Scientist: The target, an Immunity protein 63 domain-containing protein from Bacteroidota, mixes greasy helical surface with acidic side chains. How does a nanobody cover the one while satisfying the other?

Target: MNLLTTLQQYTSQIMDDPLLSGGQQEQKMIQVFDLCHFIDVYDHSLEIVDYKHKICVVKDRGVRKGIYFCDLIYNTRYCFDKWFYRRENITTTRNQLKIKELWFVSVVESLLSDDLTDSRAFVQKNGVKNLYDQIFYFNFSQSIIKKIN

Starting nanobody: QVQLQESGGGLVQAGGSLRLSCAASGRVYDIMIMGWFRQAPGKEREFVAAILWFRRTTKYVDSVKGRFTISRDNSKNTVYLEMNSLKPEDTAVYYCGAGPGFRIAQFEPENVLYWGQGTQVTVSS

Modelled complex:
């Protein structure tokens, strides 16, 4: 799949949707942009199934996986929706989306490509390792992905 | 099928300021990164600054950090370059560039899909 063509198609679907507010369009565009960017850097073989919900769904060689992007840009606390850190919600989500794995992606904007300190602190504080199967640091500015294990 | 129209260039004394604008029209959904490049006589076109379409992520060449500010107004499909504390070495034709890519760190002339016509900036000593 050509990710650039895919992103252009999704942009048209979102930005030309008469049912979406400008704020909804912006939020969805950020998510689909992050998803395409992550796939481009991490693994081109991931196939997008659903980009429209807060947890994206991809297929990884036929296996359904959920991806949650947690935005730590500008050291803000945009990722403080506690819903995504409660076991009952995660269990329900796994069942509803029929996913085998759920990935947590900490998105950071930083020129310091090797500084995982804020992402590790956030992951520890919120018990992310107990709820998510894979945990990533994603420096959006440098296009760098590292695992947090 | 994206057209880029620059404006705001001119002649200014060293230490002065200018604001460049670049308005995009046409298939603007083909664009995910917009930015500014410059070309002085006898030199290659070089990166100046870039901004992502849907995030506030910016990148600058080191020589302009703290003096230039890139910004965008998505309602007008327009990016701006506010240039302050201008130096004679900033003299160049400034080109707006746009592309479909995801990677702002790698936005270079060879990755630009659409170019504007250029606007002259001249900084007198």
């Amino acid at each position: 799949m050509n990710l650039l063509t895919t992103l252009q198609q999704y942009t048209s679907q979102i930005m030309d949707d008469p049912l979406l507010s400008g704020g909804q369009q912006e939020q969805k565009m950020i998510q689909v942009f992050d998803l395409c960017h992550f796939i481009d850097v991490y693994d081109h073989s991931l196939e997008i199934v659903d980009y429209k919900h807060k947890i994206c769904v991809v297929k990884d060689r036929g296996v359904r996986k959920g991806i949650y992007f947690c935005d730590l840009i500008y050291n803000t606390r945009y990722c403080f929706d506690k819903w995504f850190y409660r076991r009952e919600n995660i269990t329900t989500t796994r069942n509803q989306l029929k996913i085998k794995e759920l990935w947590f992606v900490s998105v950071v904007e930083s020129l310091l490509s090797d500084d995982l300190t804020d992402s590790r602190a956030f992951v520890q504080k919120n018990g992310v390792k107990n709820l998510y199967d894979q945990i990533f640091y994603f420096n959006f500015s440098q296009s760098i992905i590292k695992k947090i294990n | 099928q994206v057209q880029l129209q620059e404006s705001g260039g001119g002649l200014v004394q060293a230490g002065g300021s200018l604001r460049l604008s670049c308005a995009a029209s046409g298939r603007v959904y083909d664009i995910m990164i917009m930015g500014w490049f410059r070309q002085a006589p006898g030199k290659e076109r070089e990166f100046v600054a870039a901004i992502l379409w849907f995030r506030r992520t910016t990148k600058y060449v080191d020589s302009v950090k703290g003096r230039f500010t890139i910004s965008r107004d998505n309602s007008k499909n327009t990016v701006y370059l506010e240039m302050n504390s201008l130096k004679p070495e900033d003299t160049a034709v400034y080109y707006c560039g746009a592309g479909p890519g995801f990677r702002i760190a790698q936005f270079e002339p060879e990755n630009v899909l659409y170019w504007g016509q250029g606007t002259q900036v001249t900084v007198s000593s």

Colleague: All structures and outcomes here are predictions, so real binding may differ. Numbering runs sequentially along each chain, without an antibody scheme.

Scientist: What does Y29->N/L52->Q/A105->V do to the nanobody?

Colleague: It gives a predicted gain and becomes the parent sequence. Position 29 in CDR1 gives up its packing and a hydrogen bond to target D16, while Q52 in CDR2 keeps target F33 but loses F140. In CDR3, the larger V105 reaches target Q142. That, with new packing elsewhere, may outweigh the losses.

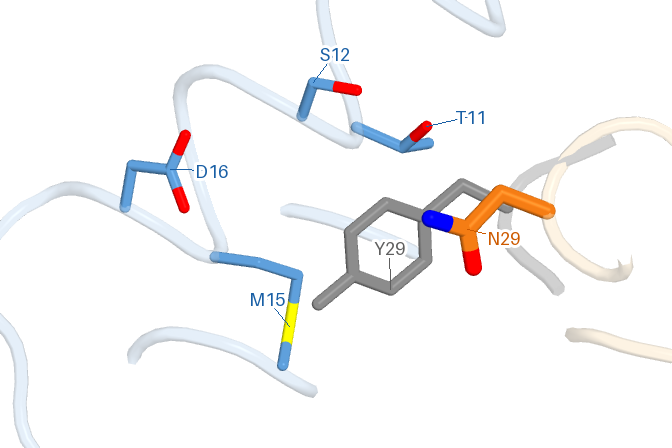
Y29->N, old side chain gray and new orange, with target T11, S12, M15 and D16 in blue. Each close-up shows one of several predicted models, with close polar atoms joined by dashes; the description keeps to bonds found in a majority of the models.

Scientist: And Q52->T/F54->Y/R103->N?

Colleague: Predicted binding is much weaker. The pose shifts, and although Y54 hydrogen-bonds to target H37, T52 leaves target F33. The short, neutral N103 loses arginine's salt bridge and hydrogen bond to target D40.

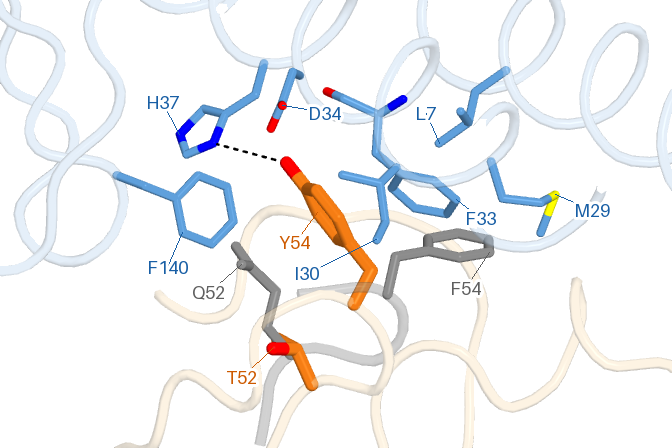
F54->Y/Q52->T with target M29, F33 and H37.

Scientist: What about F54->I/F102->M/I104->F?

Colleague: A large predicted loss. F102 lies against target L3, L4, L7, F33, C36, H37 and D40, and flexible methionine misses the first two. I54 trades target T11 for I30, while position 104 stays peripheral.

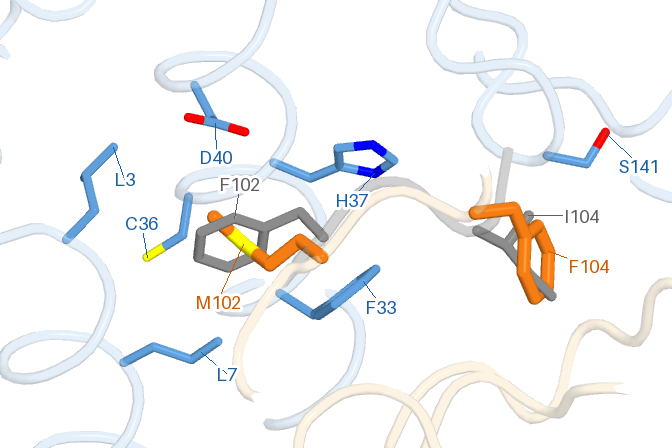
F102->M/I104->F with target L7, F33, H37 and S141.

Scientist: How does R55->N/F102->Y/V105->G fare?

Colleague: It is expected to reduce affinity sharply, and no reliable pose emerges. Asparagine cannot reproduce R55's salt bridges to target D34 and D71, and glycine lacks a side chain for target Q142. Either could contribute.

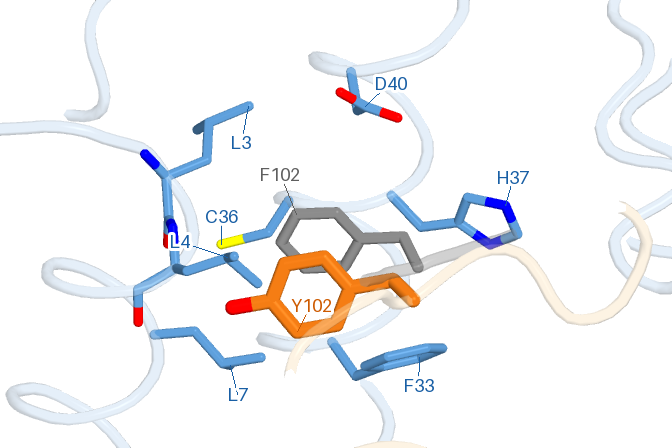
F102->Y overlaid on the earlier pose, with target L7, F33 and D40.

Scientist: And G101->V/F102->Y/V105->P?

Colleague: This is predicted to be very damaging, leaving the placement uncertain. Tyrosine's hydroxyl may suit F102's largely nonpolar surroundings poorly, but replacing glycine and adding proline could also distort CDR3.

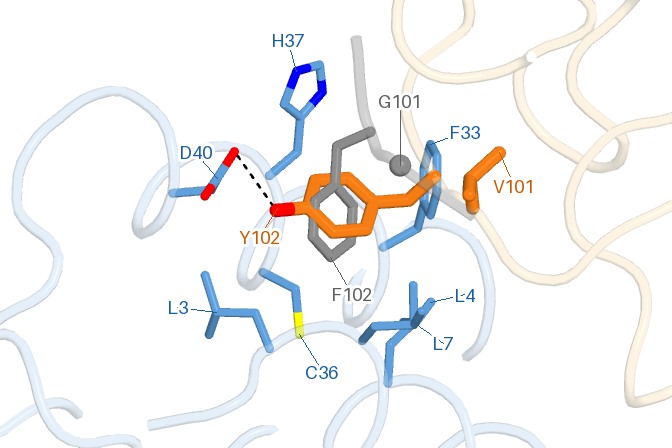
F102->Y/G101->V with target L4, F33 and H37.

Scientist: What follows from F54->L/G101->Y/F102->L?

Colleague: Predicted binding is weaker. L102 retains only target L4, F33 and D40, L54 loses target T11, and Y101 merely grazes target L4. Leucine apparently covers less of this surface than the rings do.

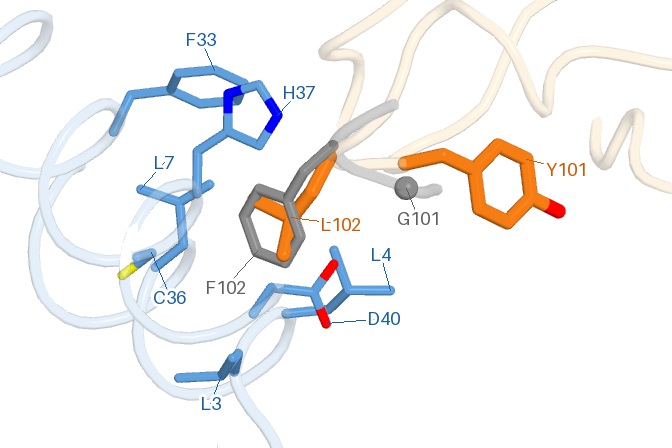
F102->L/G101->Y with target L4, F33 and D40.

Scientist: What about N29->R/F54->I/R55->K?

Colleague: A large predicted loss, without a dependable pose. Lysine keeps the charge at 55 but may not span two target aspartates as arginine's broad guanidinium does. The accompanying substitutions prevent a firm assignment.

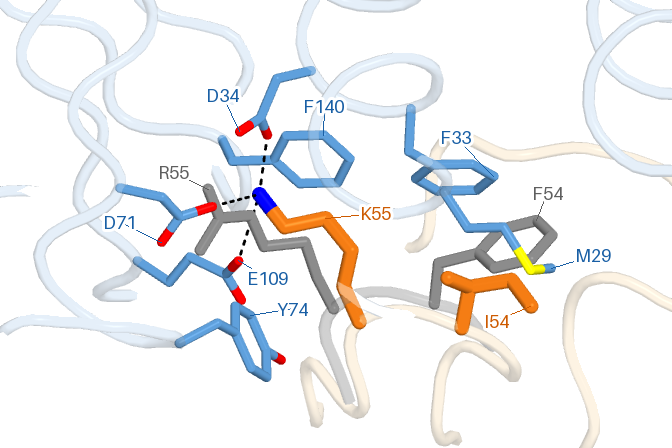
R55->K/F54->I with target F33, D34 and D71.

Scientist: And R55->P/P100->R/F102->W?

Colleague: Expected affinity falls steeply, and the complex cannot be modelled confidently. Proline removes the charge facing the target's aspartates, R100 introduces one where proline met target L4, and tryptophan may be too bulky at 102.

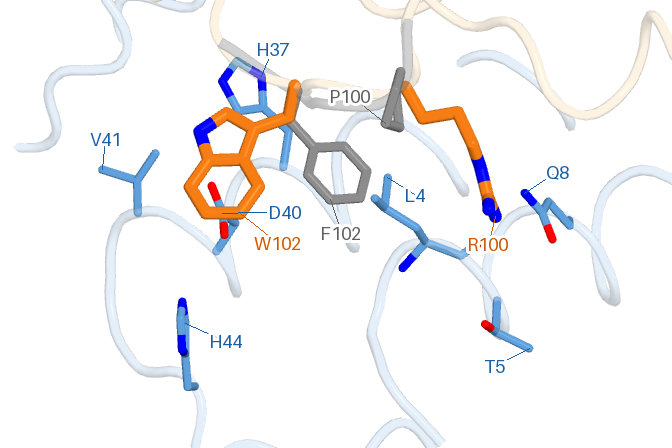
F102->W/P100->R overlaid on the earlier pose, with target L4, H37 and D40.

Scientist: How about F54->L/P100->F/F102->I?

Colleague: Predicted binding is far weaker. In a shifted pose, F100 reaches target L7 and Q8, but L54 leaves target F33 and I102 only brushes it. A ring at 100 does not appear to replace the one at 102.

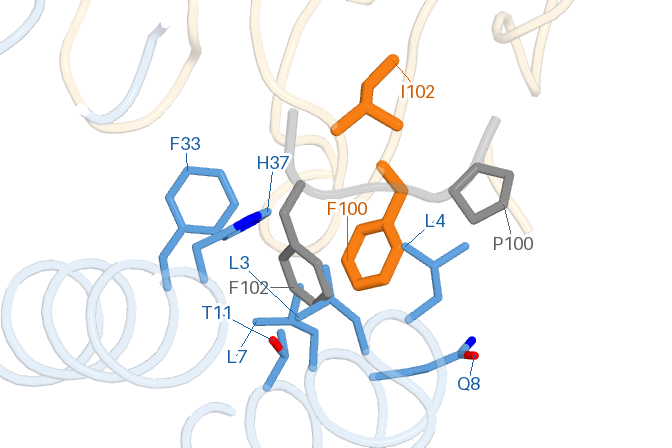
F102->I/P100->F with target L7, Q8 and F33.

Scientist: What does F54->T/P100->I/I104->V do?

Colleague: It is predicted to be very damaging. T54 exchanges target T11 for I30, and I100 still meets target L4. The unchanged R103 loses target V41 and its hydrogen bond to the D40 backbone, so some of the cost may be indirect.

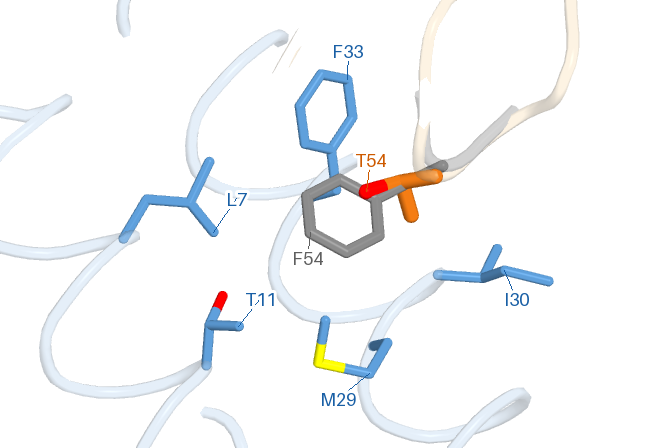
F54->T with target T11, M29, I30 and F33.

Scientist: And V28->T/M32->L/F54->Y?

Colleague: This is expected to enhance affinity and becomes the parent sequence. L32 touches target L4 as well as L7, and Y54 adds target L7 to the ring's existing contacts, while T28 makes no lasting contact. Fuller hydrophobic coverage is a plausible reason. Y54 also appears in the second trial, so its companions evidently matter.

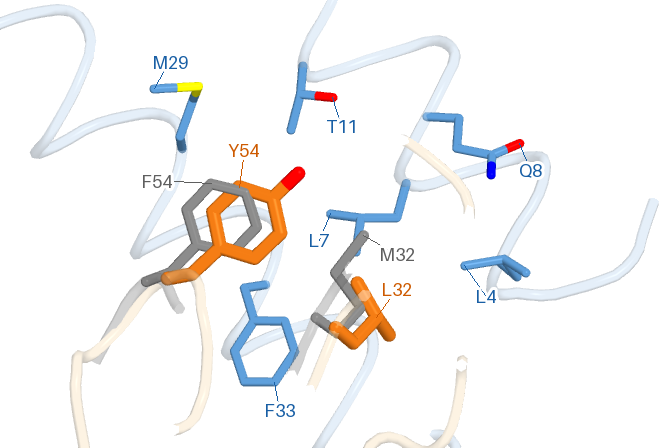
F54->Y/M32->L with target L4, L7, T11 and F33.

Scientist: What about N29->H/R55->E/R103->Y?

Colleague: A large predicted loss, with no trustworthy pose. Both salt-bridging arginines disappear, and glutamate at 55 would probably repel target D34 and D71.

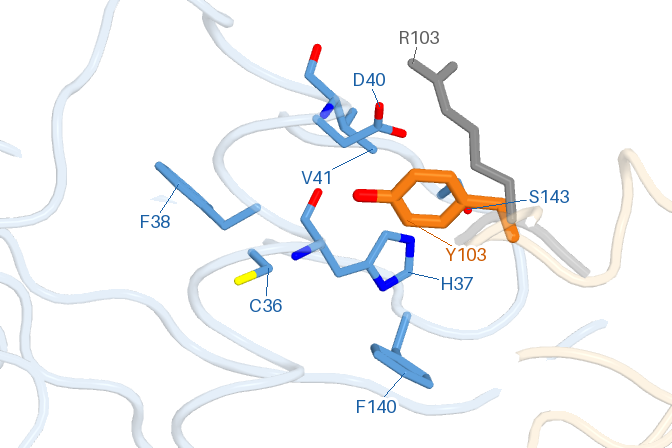
R103->Y overlaid on the earlier pose, with target D40, V41 and S143.

Scientist: How does W53->R/P100->T/R103->Q fare?

Colleague: It is predicted to be advantageous and is carried forward as the parent sequence. Q103 gives up the salt bridge yet hydrogen-bonds to target D40 and still rests against V41 and S143, so charge seems dispensable here. T100 keeps target L4, which binder D30 and F102 also pick up. R53 has no stable contact, and no single substitution can take the credit.

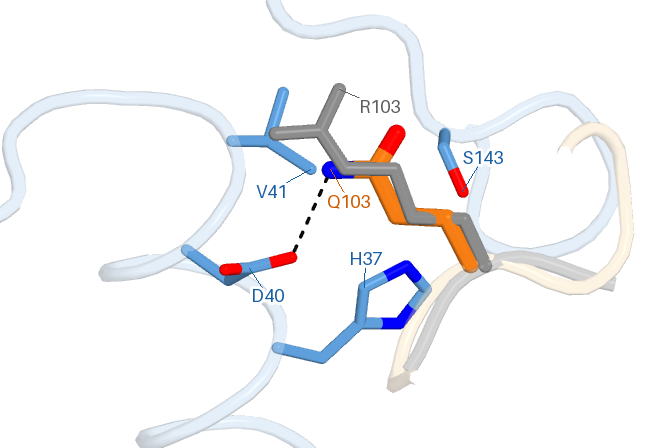
R103->Q with target D40, V41 and S143.

Scientist: And D30->A/Y54->L/V105->T?

Colleague: Predicted binding is much weaker. A30 loses target L4 and the hydrogen bond to Q8, L54 loses target T11, and T105 leaves target Q142. Several small losses may add up.

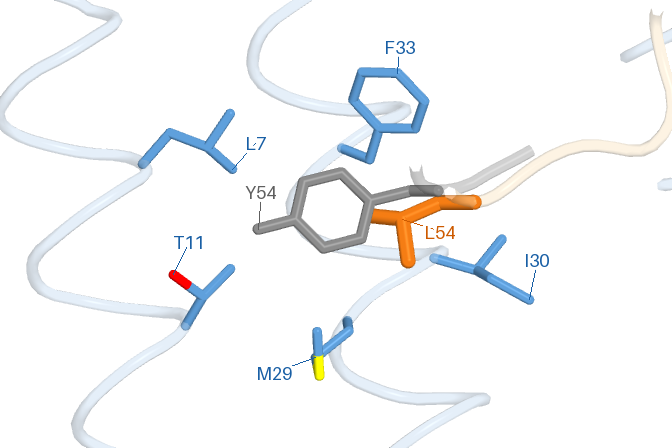
Y54->L with target T11, M29 and F33.

Scientist: What comes of L32->N/R55->I/T57->I?

Colleague: Affinity is expected to drop greatly, and the binding mode is unresolved. N32 puts a polar amide where leucine met target L4 and L7, while I55 offers the target's aspartates only hydrocarbon. Both look chemically mismatched.

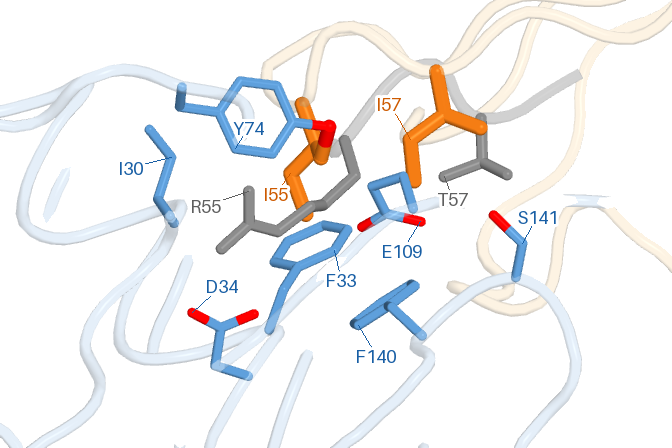
R55->I/T57->I with target D34, F140 and S141.

Scientist: And L32->F/R56->Q/T57->H?

Colleague: A large predicted loss. H57 adds a hydrogen bond to the backbone of target S141, and Q56 stays marginal, but F32 leaves target L4 for T11 and F33. Its bulk may drive the accompanying shift in pose.

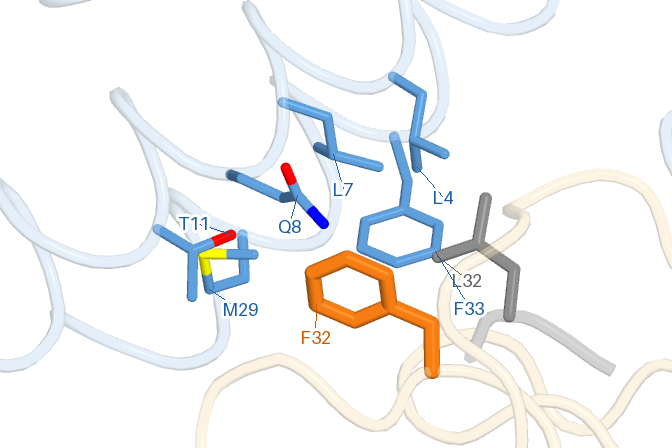
L32->F with target L4, L7, T11 and F33.

Scientist: What about N29->Y/Q52->L/Q103->N?

Colleague: This is predicted to be very damaging. The restored Y29 and L52 regain target S12, M15 and F140 between them, but the binder shifts and N103 loses the hydrogen bond to target D40. As in the second trial, asparagine seems too short.

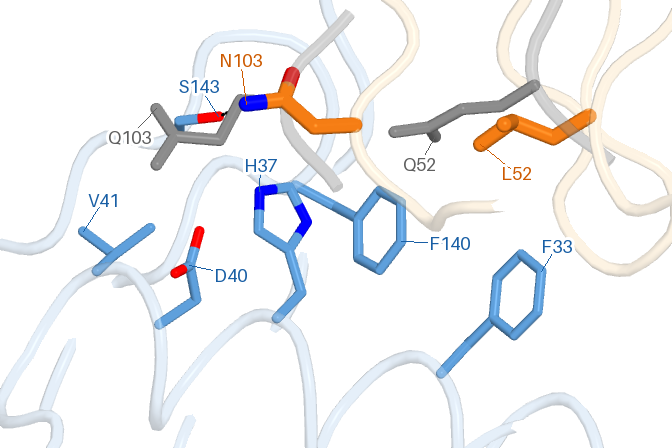
Q103->N/Q52->L with target F33, D40 and F140.

Scientist: And D30->N/Y54->G/V105->Y?

Colleague: Predicted binding is far weaker. Glycine removes the ring covering target T11, M29 and F33, and N30 loses the hydrogen bond to target Q8. Y105 adds target S141, but the pose moves and binder T57 loses its packing.

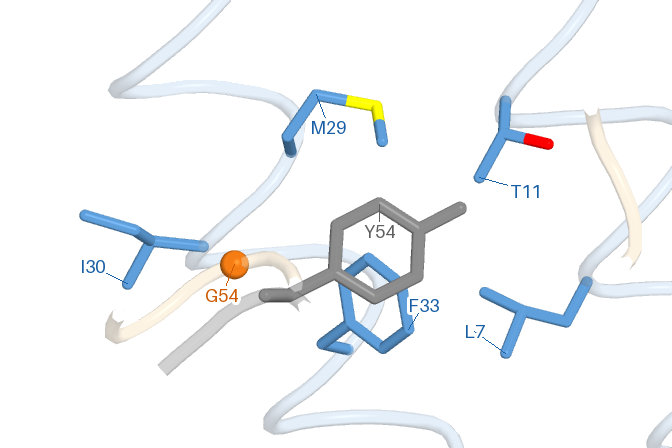
Y54->G with target T11, M29 and F33.

Scientist: Which design comes out best?

Colleague: The one combining Y29->N/L52->Q/A105->V, V28->T/M32->L/F54->Y and W53->R/P100->T/R103->Q. Its predicted binding is much stronger than the starting nanobody's, with a confidently modelled interface.

Final nanobody: QVQLQESGGGLVQAGGSLRLSCAASGRTNDILIMGWFRQAPGKEREFVAAIQRYRRTTKYVDSVKGRFTISRDNSKNTVYLEMNSLKPEDTAVYYCGAGTGFQIVQFEPENVLYWGQGTQVTVSS

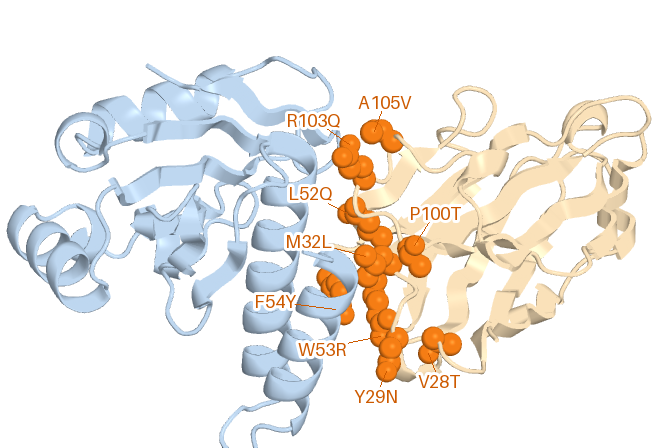
The final complex, target pale blue and binder pale orange, with side chains that differ from the start as orange spheres.

Scientist: So what does this target want from a binder?

Colleague: Substitutions always come in groups here, so preferences at single positions are inferences. The predictions favor two aromatic anchors: phenylalanine at 102, spanning the target helices around L7, F33 and H37, and tyrosine or phenylalanine at 54, over target T11, M29 and F33. For the acids, they favor arginine at 55 against target D34 and D71, and a long hydrogen-bond donor at 103, glutamine or arginine, reaching target D40. Around these, binder L32 covers the target's leucines, binder D30 bonds to target Q8, and binder T57 and V105 meet the target's F140 to Q142 loop.

The predictions argue against replacing R55 or F102, even conservatively, removing the ring at 54, shortening 103 to asparagine, or putting an amide or a bulky ring at 32.